Target, malonyl-[acyl-carrier protein] O-methyltransferase from Priestia megaterium: MINKQLLKKRFNNHAKTYDAYADVQKSMAHQLINQLSTNFFNQEIAILEIGCGTGYLTQLLCKKFPKAAITAVDLSSGMIELAKKKVTEDRVSLICGDIEELSIERQYDLIISNATFQWFNSLHTTIKKLYKQLKPAGSLLFSTFGNGTFQELHSCYSHAKQKLGLFSNSSPGQSFFSLEELSQICEQALVPLREHPFKLSKMEKLEVQYFPTVQAFFTSIKKIGASNSNEESYCQRPSFFRQLINLYENNHRDENGVKVTYHCLMFNITKTNQ

Starting design, a 74-residue minibinder: MAREEFKELKKNADDYTFKEIYEKAKEIVDKYIDSGSLDKDKAELKLDDYLYYGGFYVEDFLDELIEEAKKNEK

Modelled complex:
Amino acid sequence: MINKQLLKKRFNNHAKTYDAYADVQKSMAHQLINQLSTNFFNQEIAILEIGCGTGYLTQLLCKKFPKAAITAVDLSSGMIELAKKKVTEDRVSLICGDIEELSIERQYDLIISNATFQWFNSLHTTIKKLYKQLKPAGSLLFSTFGNGTFQELHSCYSHAKQKLGLFSNSSPGQSFFSLEELSQICEQALVPLREHPFKLSKMEKLEVQYFPTVQAFFTSIKKIGASNSNEESYCQRPSFFRQLINLYENNHRDENGVKVTYHCLMFNITKTNQ
Amino acid sequence: MAREEFKELKKNADDYTFKEIYEKAKEIVDKYIDSGSLDKDKAELKLDDYLYYGGFYVEDFLDELIEEAKKNEK
Repeated sequence: MINKQLLKKRFNNHAKTYDAYADVQKSMAHQLINQLSTNFFNQEIAILEIGCGTGYLTQLLCKKFPKAAITAVDLSSGMIELAKKKVTEDRVSLICGDIEELSIERQYDLIISNATFQWFNSLHTTIKKLYKQLKPAGSLLFSTFGNGTFQELHSCYSHAKQKLGLFSNSSPGQSFFSLEELSQICEQALVPLREHPFKLSKMEKLEVQYFPTVQAFFTSIKKIGASNSNEESYCQRPSFFRQLINLYENNHRDENGVKVTYHCLMFNITKTNQ
Repeated sequence: MAREEFKELKKNADDYTFKEIYEKAKEIVDKYIDSGSLDKDKAELKLDDYLYYGGFYVEDFLDELIEEAKKNEK
């Protein structure tokens, strides 16, 4: 269970540094935009954006859909304040709130979310709610991180435990769903809604980033406010993590630096008429 | 001084688990926060960051507490 008050506090504290460190999130935002049809270019469609952050994807939506009415929601008041400075168009409504708890009665042609669903505590319930808020032929399009994210770190963590004779089942950081696990959650939420048939498409991609050092990689995670450690790593000593860093530097460095893999998932769920 | 206690904790950090380091850092924060020697909101945020980021950031965590204590001296 994710503590929403602490999540809000971390994003608020790091909102000003987010854009400087969120390169993969920006890449994911462009991938979402590229999946959108130009058929709605001059139409007055209604868009709900979930987890708008500093408004990066919001600006892309404004550019792609000049006549759209956009409602953008983020849990973090600090993010919303920065978004208000970046996005000034009257057709954009910025709301600070928790989408899992908010009651929004409007229907939408498009519900879109970038790198946000990994933070939900009630993912099944939230997907069901959002699907019900789609107009006929409307789409729920979202991206999130999958279970291959930080695979180098997970490998080095396992190796460090083995080398030190520690045989716990601990893993570093937040757990993410596989493509198939997340697909099954969507199916389980939506199949019982027989009056609202849907089409689901999904894709995955490994994105590689390079950092000068392992410490720079760790700093990047902190500077976007995006982490949730497990209790097992909490019981380790500093010498364990120095060993981890050494293994990472030795095994996953090349001419471009320290290699970091992000597993990017994208889902498109369309409410069909039939 | 809070800065010197955080420095001593850092010097001896390898004697402790990250849970123990968190507990000791919290004791130092609690000791000095009412006197104004530490900014309450910033120090508690650093403690919360450490709790949720785990041991990956131990050197950064203690250095940030030392720097925060330094800013409030005088």

The target site combines nonpolar side chains (Phe218, Ile221, Pro238, Phe241), basic ones (Arg10, Lys222, Arg242) and exposed backbone around Ser229 and Tyr234. All structures and binding outcomes here are computed, and none comes from an experiment. Each round alters the incumbent, the best design so far. Substituted residues belong to the binder, and the partners they touch belong to the target.

Round 1. Tyr52 touches Leu6 and hydrogen-bonds to Ser229, Tyr53 lies against Lys222 and Ser227, and Phe56 meets a broad patch including Leu153, Phe218 and Phe241. What does Tyr52Ala/Tyr53Leu/Phe56Leu do?

Prediction: Affinity is higher, and all three carry forward. Ala52 touches Arg10 and still bonds to Ser229, Leu53 reaches Ile221, and Leu56 retains Phe218 and Phe241. The binder's Asp48 gains a salt bridge to Arg10, and its Asp49 a hydrogen bond to His14. Smaller side chains may collectively let the third helix settle better.

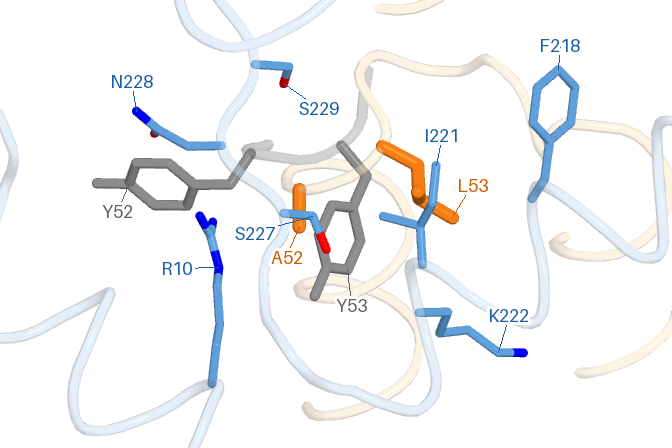
Tyr52Ala/Tyr53Leu near Arg10, Ile221 and Ser229, with old side chains gray, new ones orange and target residues blue. Only one of the repeated predictions is pictured each time, with dashes for its possible hydrogen bonds; the text goes by what most predictions agree on, which may be fewer bonds.

Round 2. Asp49 hydrogen-bonds to His14 and touches Lys222, while Leu51's backbone bonds to Ser229 and Tyr234. How does Asp49His/Leu51Phe fare?

Prediction: The modelled interface deteriorates sharply. His49 loses the His14 bond and Phe51 the Tyr234 bond. Removing an acid beside Lys222 could hurt, as could added bulk near Tyr234.

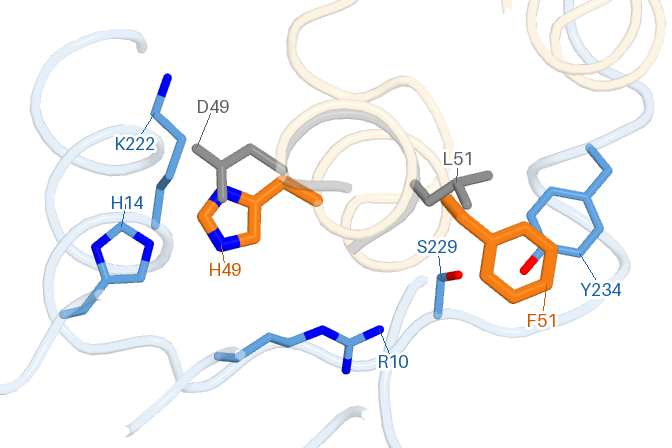
Asp49His/Leu51Phe with the target's His14, Lys222, Ser229 and Tyr234.

Round 3. Tyr57 hydrogen-bonds to Lys222, Glu59 pairs with Arg242, and Asp60 grazes Gln215. What follows from Tyr57Gln/Glu59Tyr/Asp60Ser?

Prediction: Affinity is essentially unchanged, and the incumbent stays. Gln57 bonds to Gln215 and Thr219, Tyr59 covers Pro238 and Phe241 while hydrogen-bonding to Arg242, and Ser60 has no lasting partner. Gains and losses perhaps cancel.

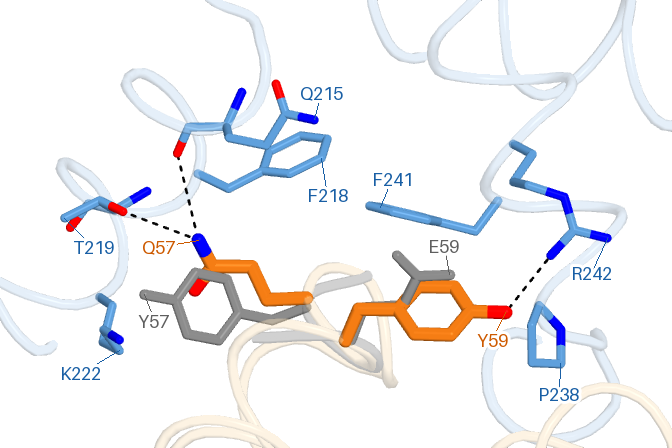
Tyr57Gln/Glu59Tyr among the target's Gln215, Thr219, Phe241 and Arg242.

Round 4. Ala13 skims Pro238, Lys19 pairs backbones with Tyr234, and Leu53 rests on Ile221 and Lys222. What is the effect of Ala13Tyr/Lys19Phe/Leu53Asn?

Prediction: It is strongly negative, and the binder has no reliable placement. Polar asparagine plausibly suits Ile221 poorly, but either new ring could also be responsible.

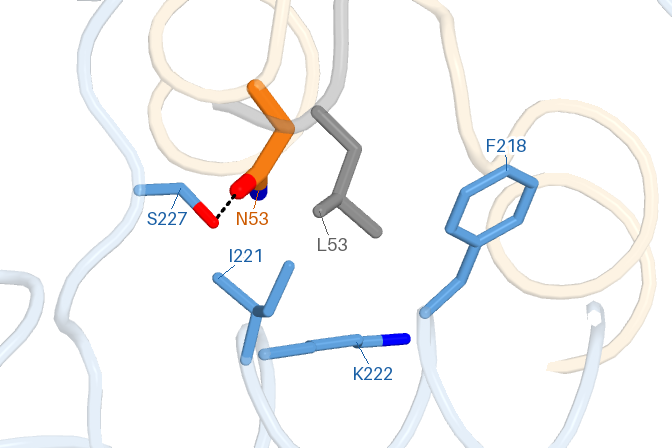
Leu53Asn beside the target's Phe218, Ile221 and Lys222.

Round 5. Phe18 bonds through its backbone to Tyr234 and Gln236 and also contacts Arg237, Pro238 and Phe241. Glu59 forms its salt bridge with Arg242. How does Phe18Ile/Glu59Phe compare?

Prediction: It outperforms the incumbent in silico and replaces it. Ile18 keeps the backbone bonds and packs against Tyr234 and Phe241. Phe59 spreads over Pro238, Phe241, Arg242 and Ile245. Covering this largely nonpolar surface may outweigh the lost salt bridge, though the two substitutions' shares are unknown.

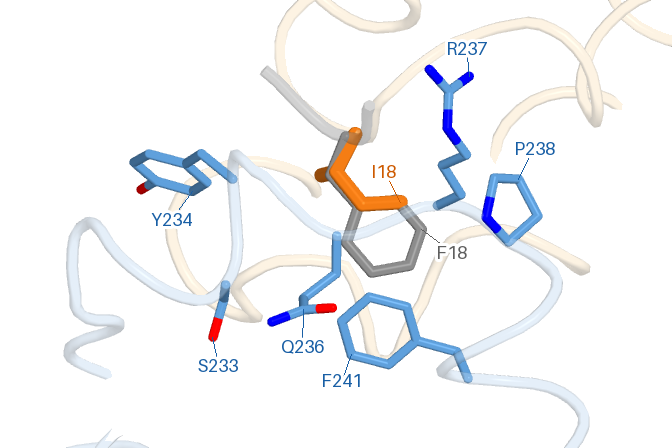
Phe18Ile with the target's Tyr234, Gln236 and Phe241.

Round 6. Asp49 engages His14 and Lys222, and Gly55 only brushes Phe241. What happens with Asp49Tyr/Gly55Val?

Prediction: Affinity is far lower, and the binding arrangement is uncertain. As in round 2, a ring replaces Asp49, suggesting that the small acid matters. Valine might also crowd the space glycine leaves.

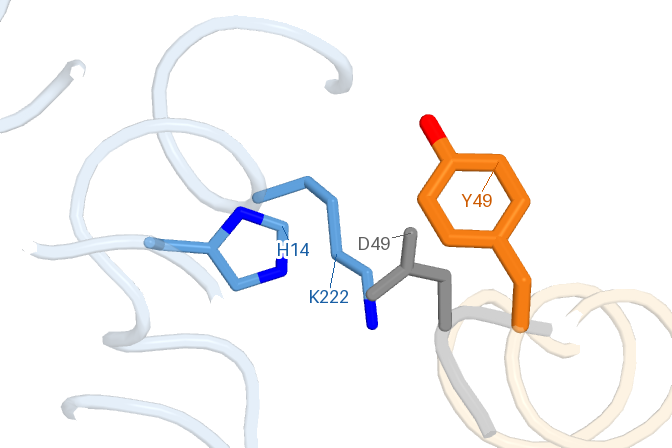
Asp49Tyr beside the target's His14 and Lys222.

Round 7. Ile18 and Phe59 both contact Phe241, whereas Tyr50 has no regular partner. Where does Ile18Phe/Tyr50Ile/Phe59Tyr lead?

Prediction: The variant underperforms badly in silico, with no dependable binding geometry. Phe18 and Tyr59 coexisted without apparent harm in round 3, so suspicion falls on Tyr50Ile. Tyr50 might support the binder's own fold, but the contacts cannot settle this.

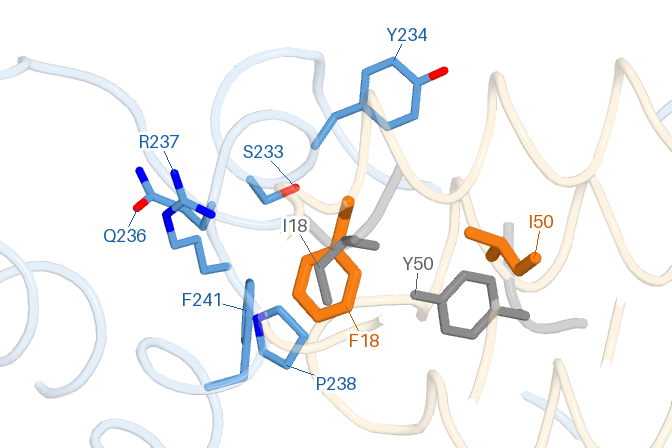
Ile18Phe/Tyr50Ile, shown with the target's Tyr234, Pro238 and Phe241.

Round 8. Ala13 sits at the edge of Pro238, and Tyr57 hydrogen-bonds to Lys222. What does Ala13Trp/Tyr57Phe bring?

Prediction: The effect is heavily negative. Trp13 reaches Pro238, Ser239 and Arg242, but the binder's Asp14 trades its Arg242 salt bridge for bonds to Ser239. Phe57, lacking a hydroxyl, loses Lys222. Since Gln57 also gave up that bond without an overall penalty, disruption by the bulky tryptophan seems the likelier cause.

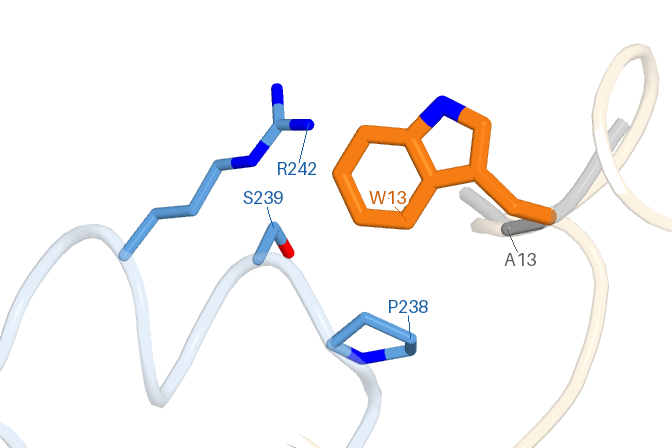
Ala13Trp near the target's Pro238, Ser239 and Arg242.

Round 9. Ala52 touches Arg10 and pairs backbones with Ser229, while Asp60 lies just within reach of Gln215. How does Ala52Thr/Asp60Tyr perform?

Prediction: Affinity drops steeply. Thr52 touches Ser227 in place of both former partners, Tyr60 finds no stable contact, and the binder's Leu51 loses its bond to Tyr234. A branched side chain at 52 may disturb the close backbone approach.

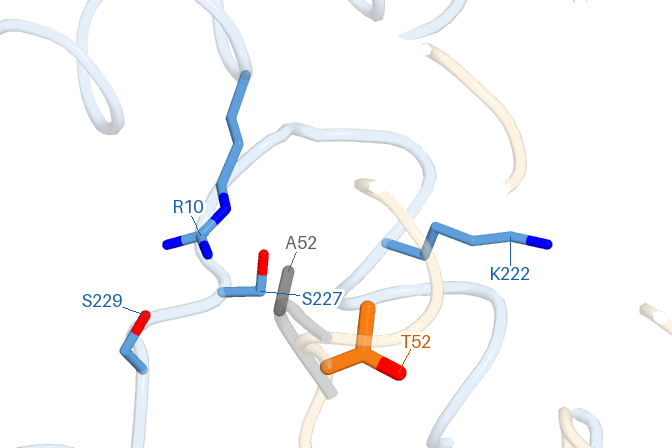
Ala52Thr among the target's Arg10, Ser227 and Ser229.

Round 10. Tyr16 lightly touches Arg237 and Pro238, Lys19 lies along Tyr234, and Glu64 forms a salt bridge with Lys222. What comes of Tyr16Gln/Lys19Glu/Glu64Leu?

Prediction: The modelled interface deteriorates severely, leaving no trustworthy docked structure. Leucine cannot form the salt bridge, which is one possible cause alongside the charge reversal at 19 and the missing ring at 16.

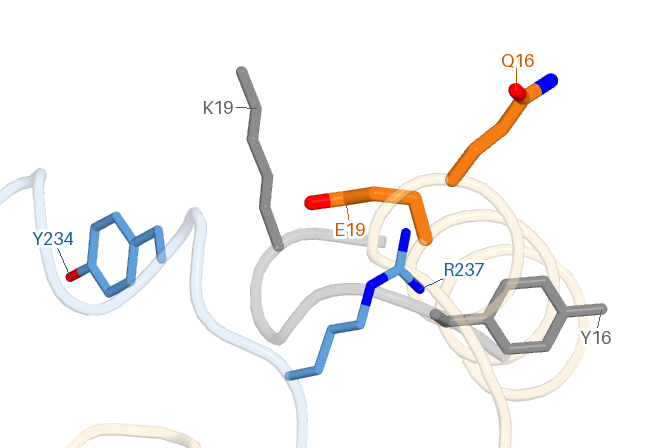
Tyr16Gln/Lys19Glu near the target's Tyr234 and Arg237, overlaid on the earlier design's pose.

Round 11. Ile18 packs against Tyr234 and Phe241, and Phe59 against Pro238, Phe241, Arg242 and Ile245. What does Ile18Asp/Phe59Lys do?

Prediction: Affinity is much lower, and the binder's position is unresolved. Burying charges against Phe241 is probably costly, and Arg242 may repel Lys59. Glu59 was workable earlier, so this position does not exclude every charge.

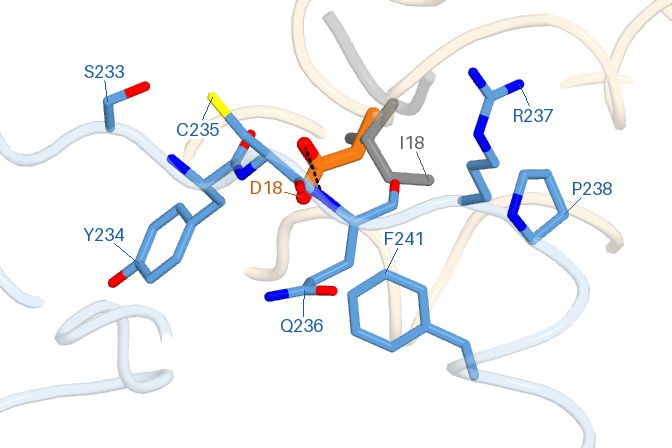
Ile18Asp with the target's Tyr234, Pro238 and Phe241.

Round 12. Tyr16 grazes Arg237 and Pro238, Leu51 bonds to Ser229 and Tyr234, and Leu53 contacts Ile221, Lys222 and Ser227. How does Tyr16Asn/Leu51Tyr/Leu53Ile fare?

Prediction: In silico it underperforms by a wide margin, yielding no credible arrangement. A ring at 51 and the loss of Tyr16 each echo an earlier setback, while isoleucine branches closer to the backbone than leucine. Any of these could contribute.

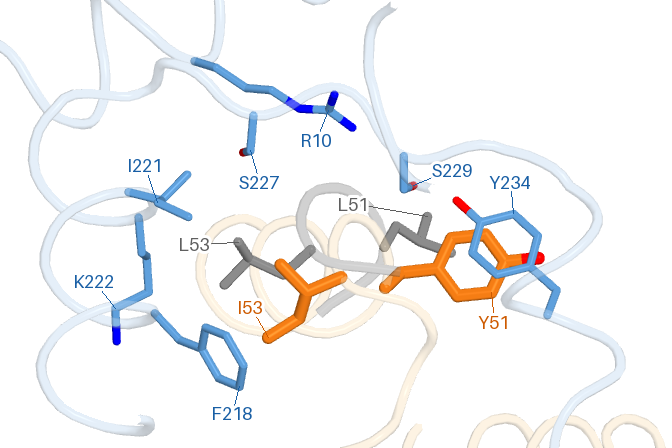
Leu51Tyr/Leu53Ile near the target's Ile221, Ser229 and Tyr234, superimposed on the earlier design's pose.

Round 13. Gly55 is marginally in contact with Phe241, and Phe59 spans the patch from Pro238 to Ile245. What is the effect of Gly55Asn/Phe59Ile?

Prediction: It is markedly negative. Asn55 now meets Phe241, the binder's Leu56 loses that partner, and Ile59 makes no sustained contact. Asparagine may intrude on the packing, and isoleucine may lack the reach of a ring or a glutamate.

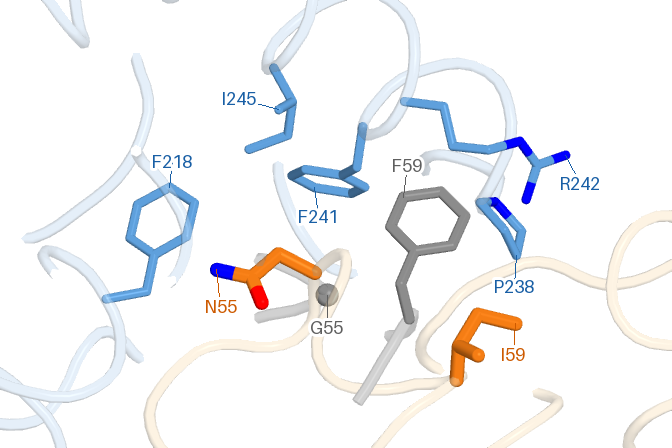
Gly55Asn/Phe59Ile beside the target's Pro238, Phe241 and Ile245.

Round 14. Lys7 has no consistent target contact, and Asp60 only skims Gln215. What happens with Lys7Glu/Asp60Glu?

Prediction: The modelled interface improves, and this variant becomes the incumbent. Glu60, one carbon longer, packs against Gln215, while Glu7 makes no lasting contact. The extra reach may help, as may a more negative binder facing a basic site, but neither substitution is tested alone.

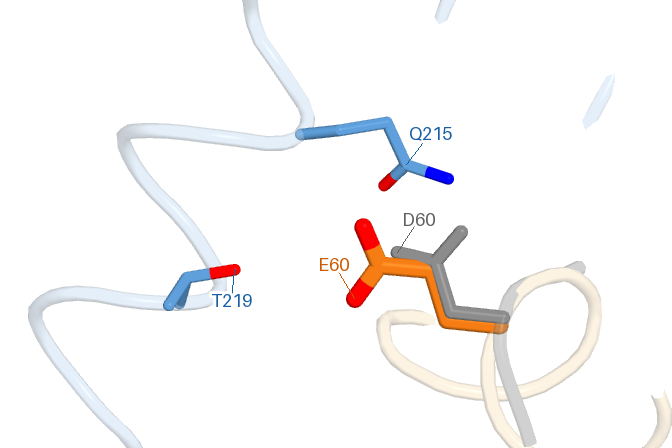
Asp60Glu near the target's Gln215 and Thr219.

The best design carries Lys7Glu/Phe18Ile/Tyr52Ala/Tyr53Leu/Phe56Leu/Glu59Phe/Asp60Glu. Its interface is confidently modelled, and its predicted affinity is far higher than the starting design's.

Final sequence: MAREEFEELKKNADDYTIKEIYEKAKEIVDKYIDSGSLDKDKAELKLDDYLALGGLYVFEFLDELIEEAKKNEK

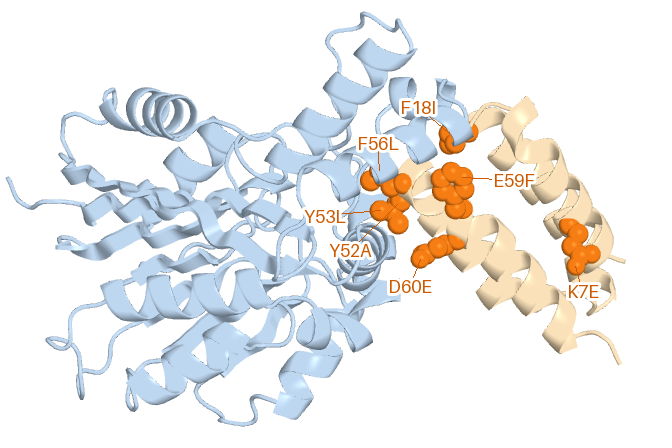
The whole final complex, with the target pale blue, the binder pale orange and side chains that differ from the start as orange spheres.

The predictions favor a binder that covers the target's Phe241 and its neighbors with isoleucine at 18, leucine at 56 and phenylalanine at 59, and meets Ile221 with leucine at 53. Backbone hydrogen bonds from binder positions 18, 19, 51 and 52 hold the target's Ser229, Tyr234 and Gln236, with small alanine favored at 52. Acids line the edges: the binder's Asp14, Asp48, Asp49, Glu60 and Glu64 meet the target's Arg242, Arg10, His14, Gln215 and Lys222, respectively.

The predictions disfavor rings at binder positions 13, 49 and 51, growth at Gly55, a charge at 18, and lysine or isoleucine at 59. They also suggest keeping the binder's Tyr16 and Tyr50, although these touch the target little. Because substitutions always come in groups, each single-position preference remains an inference.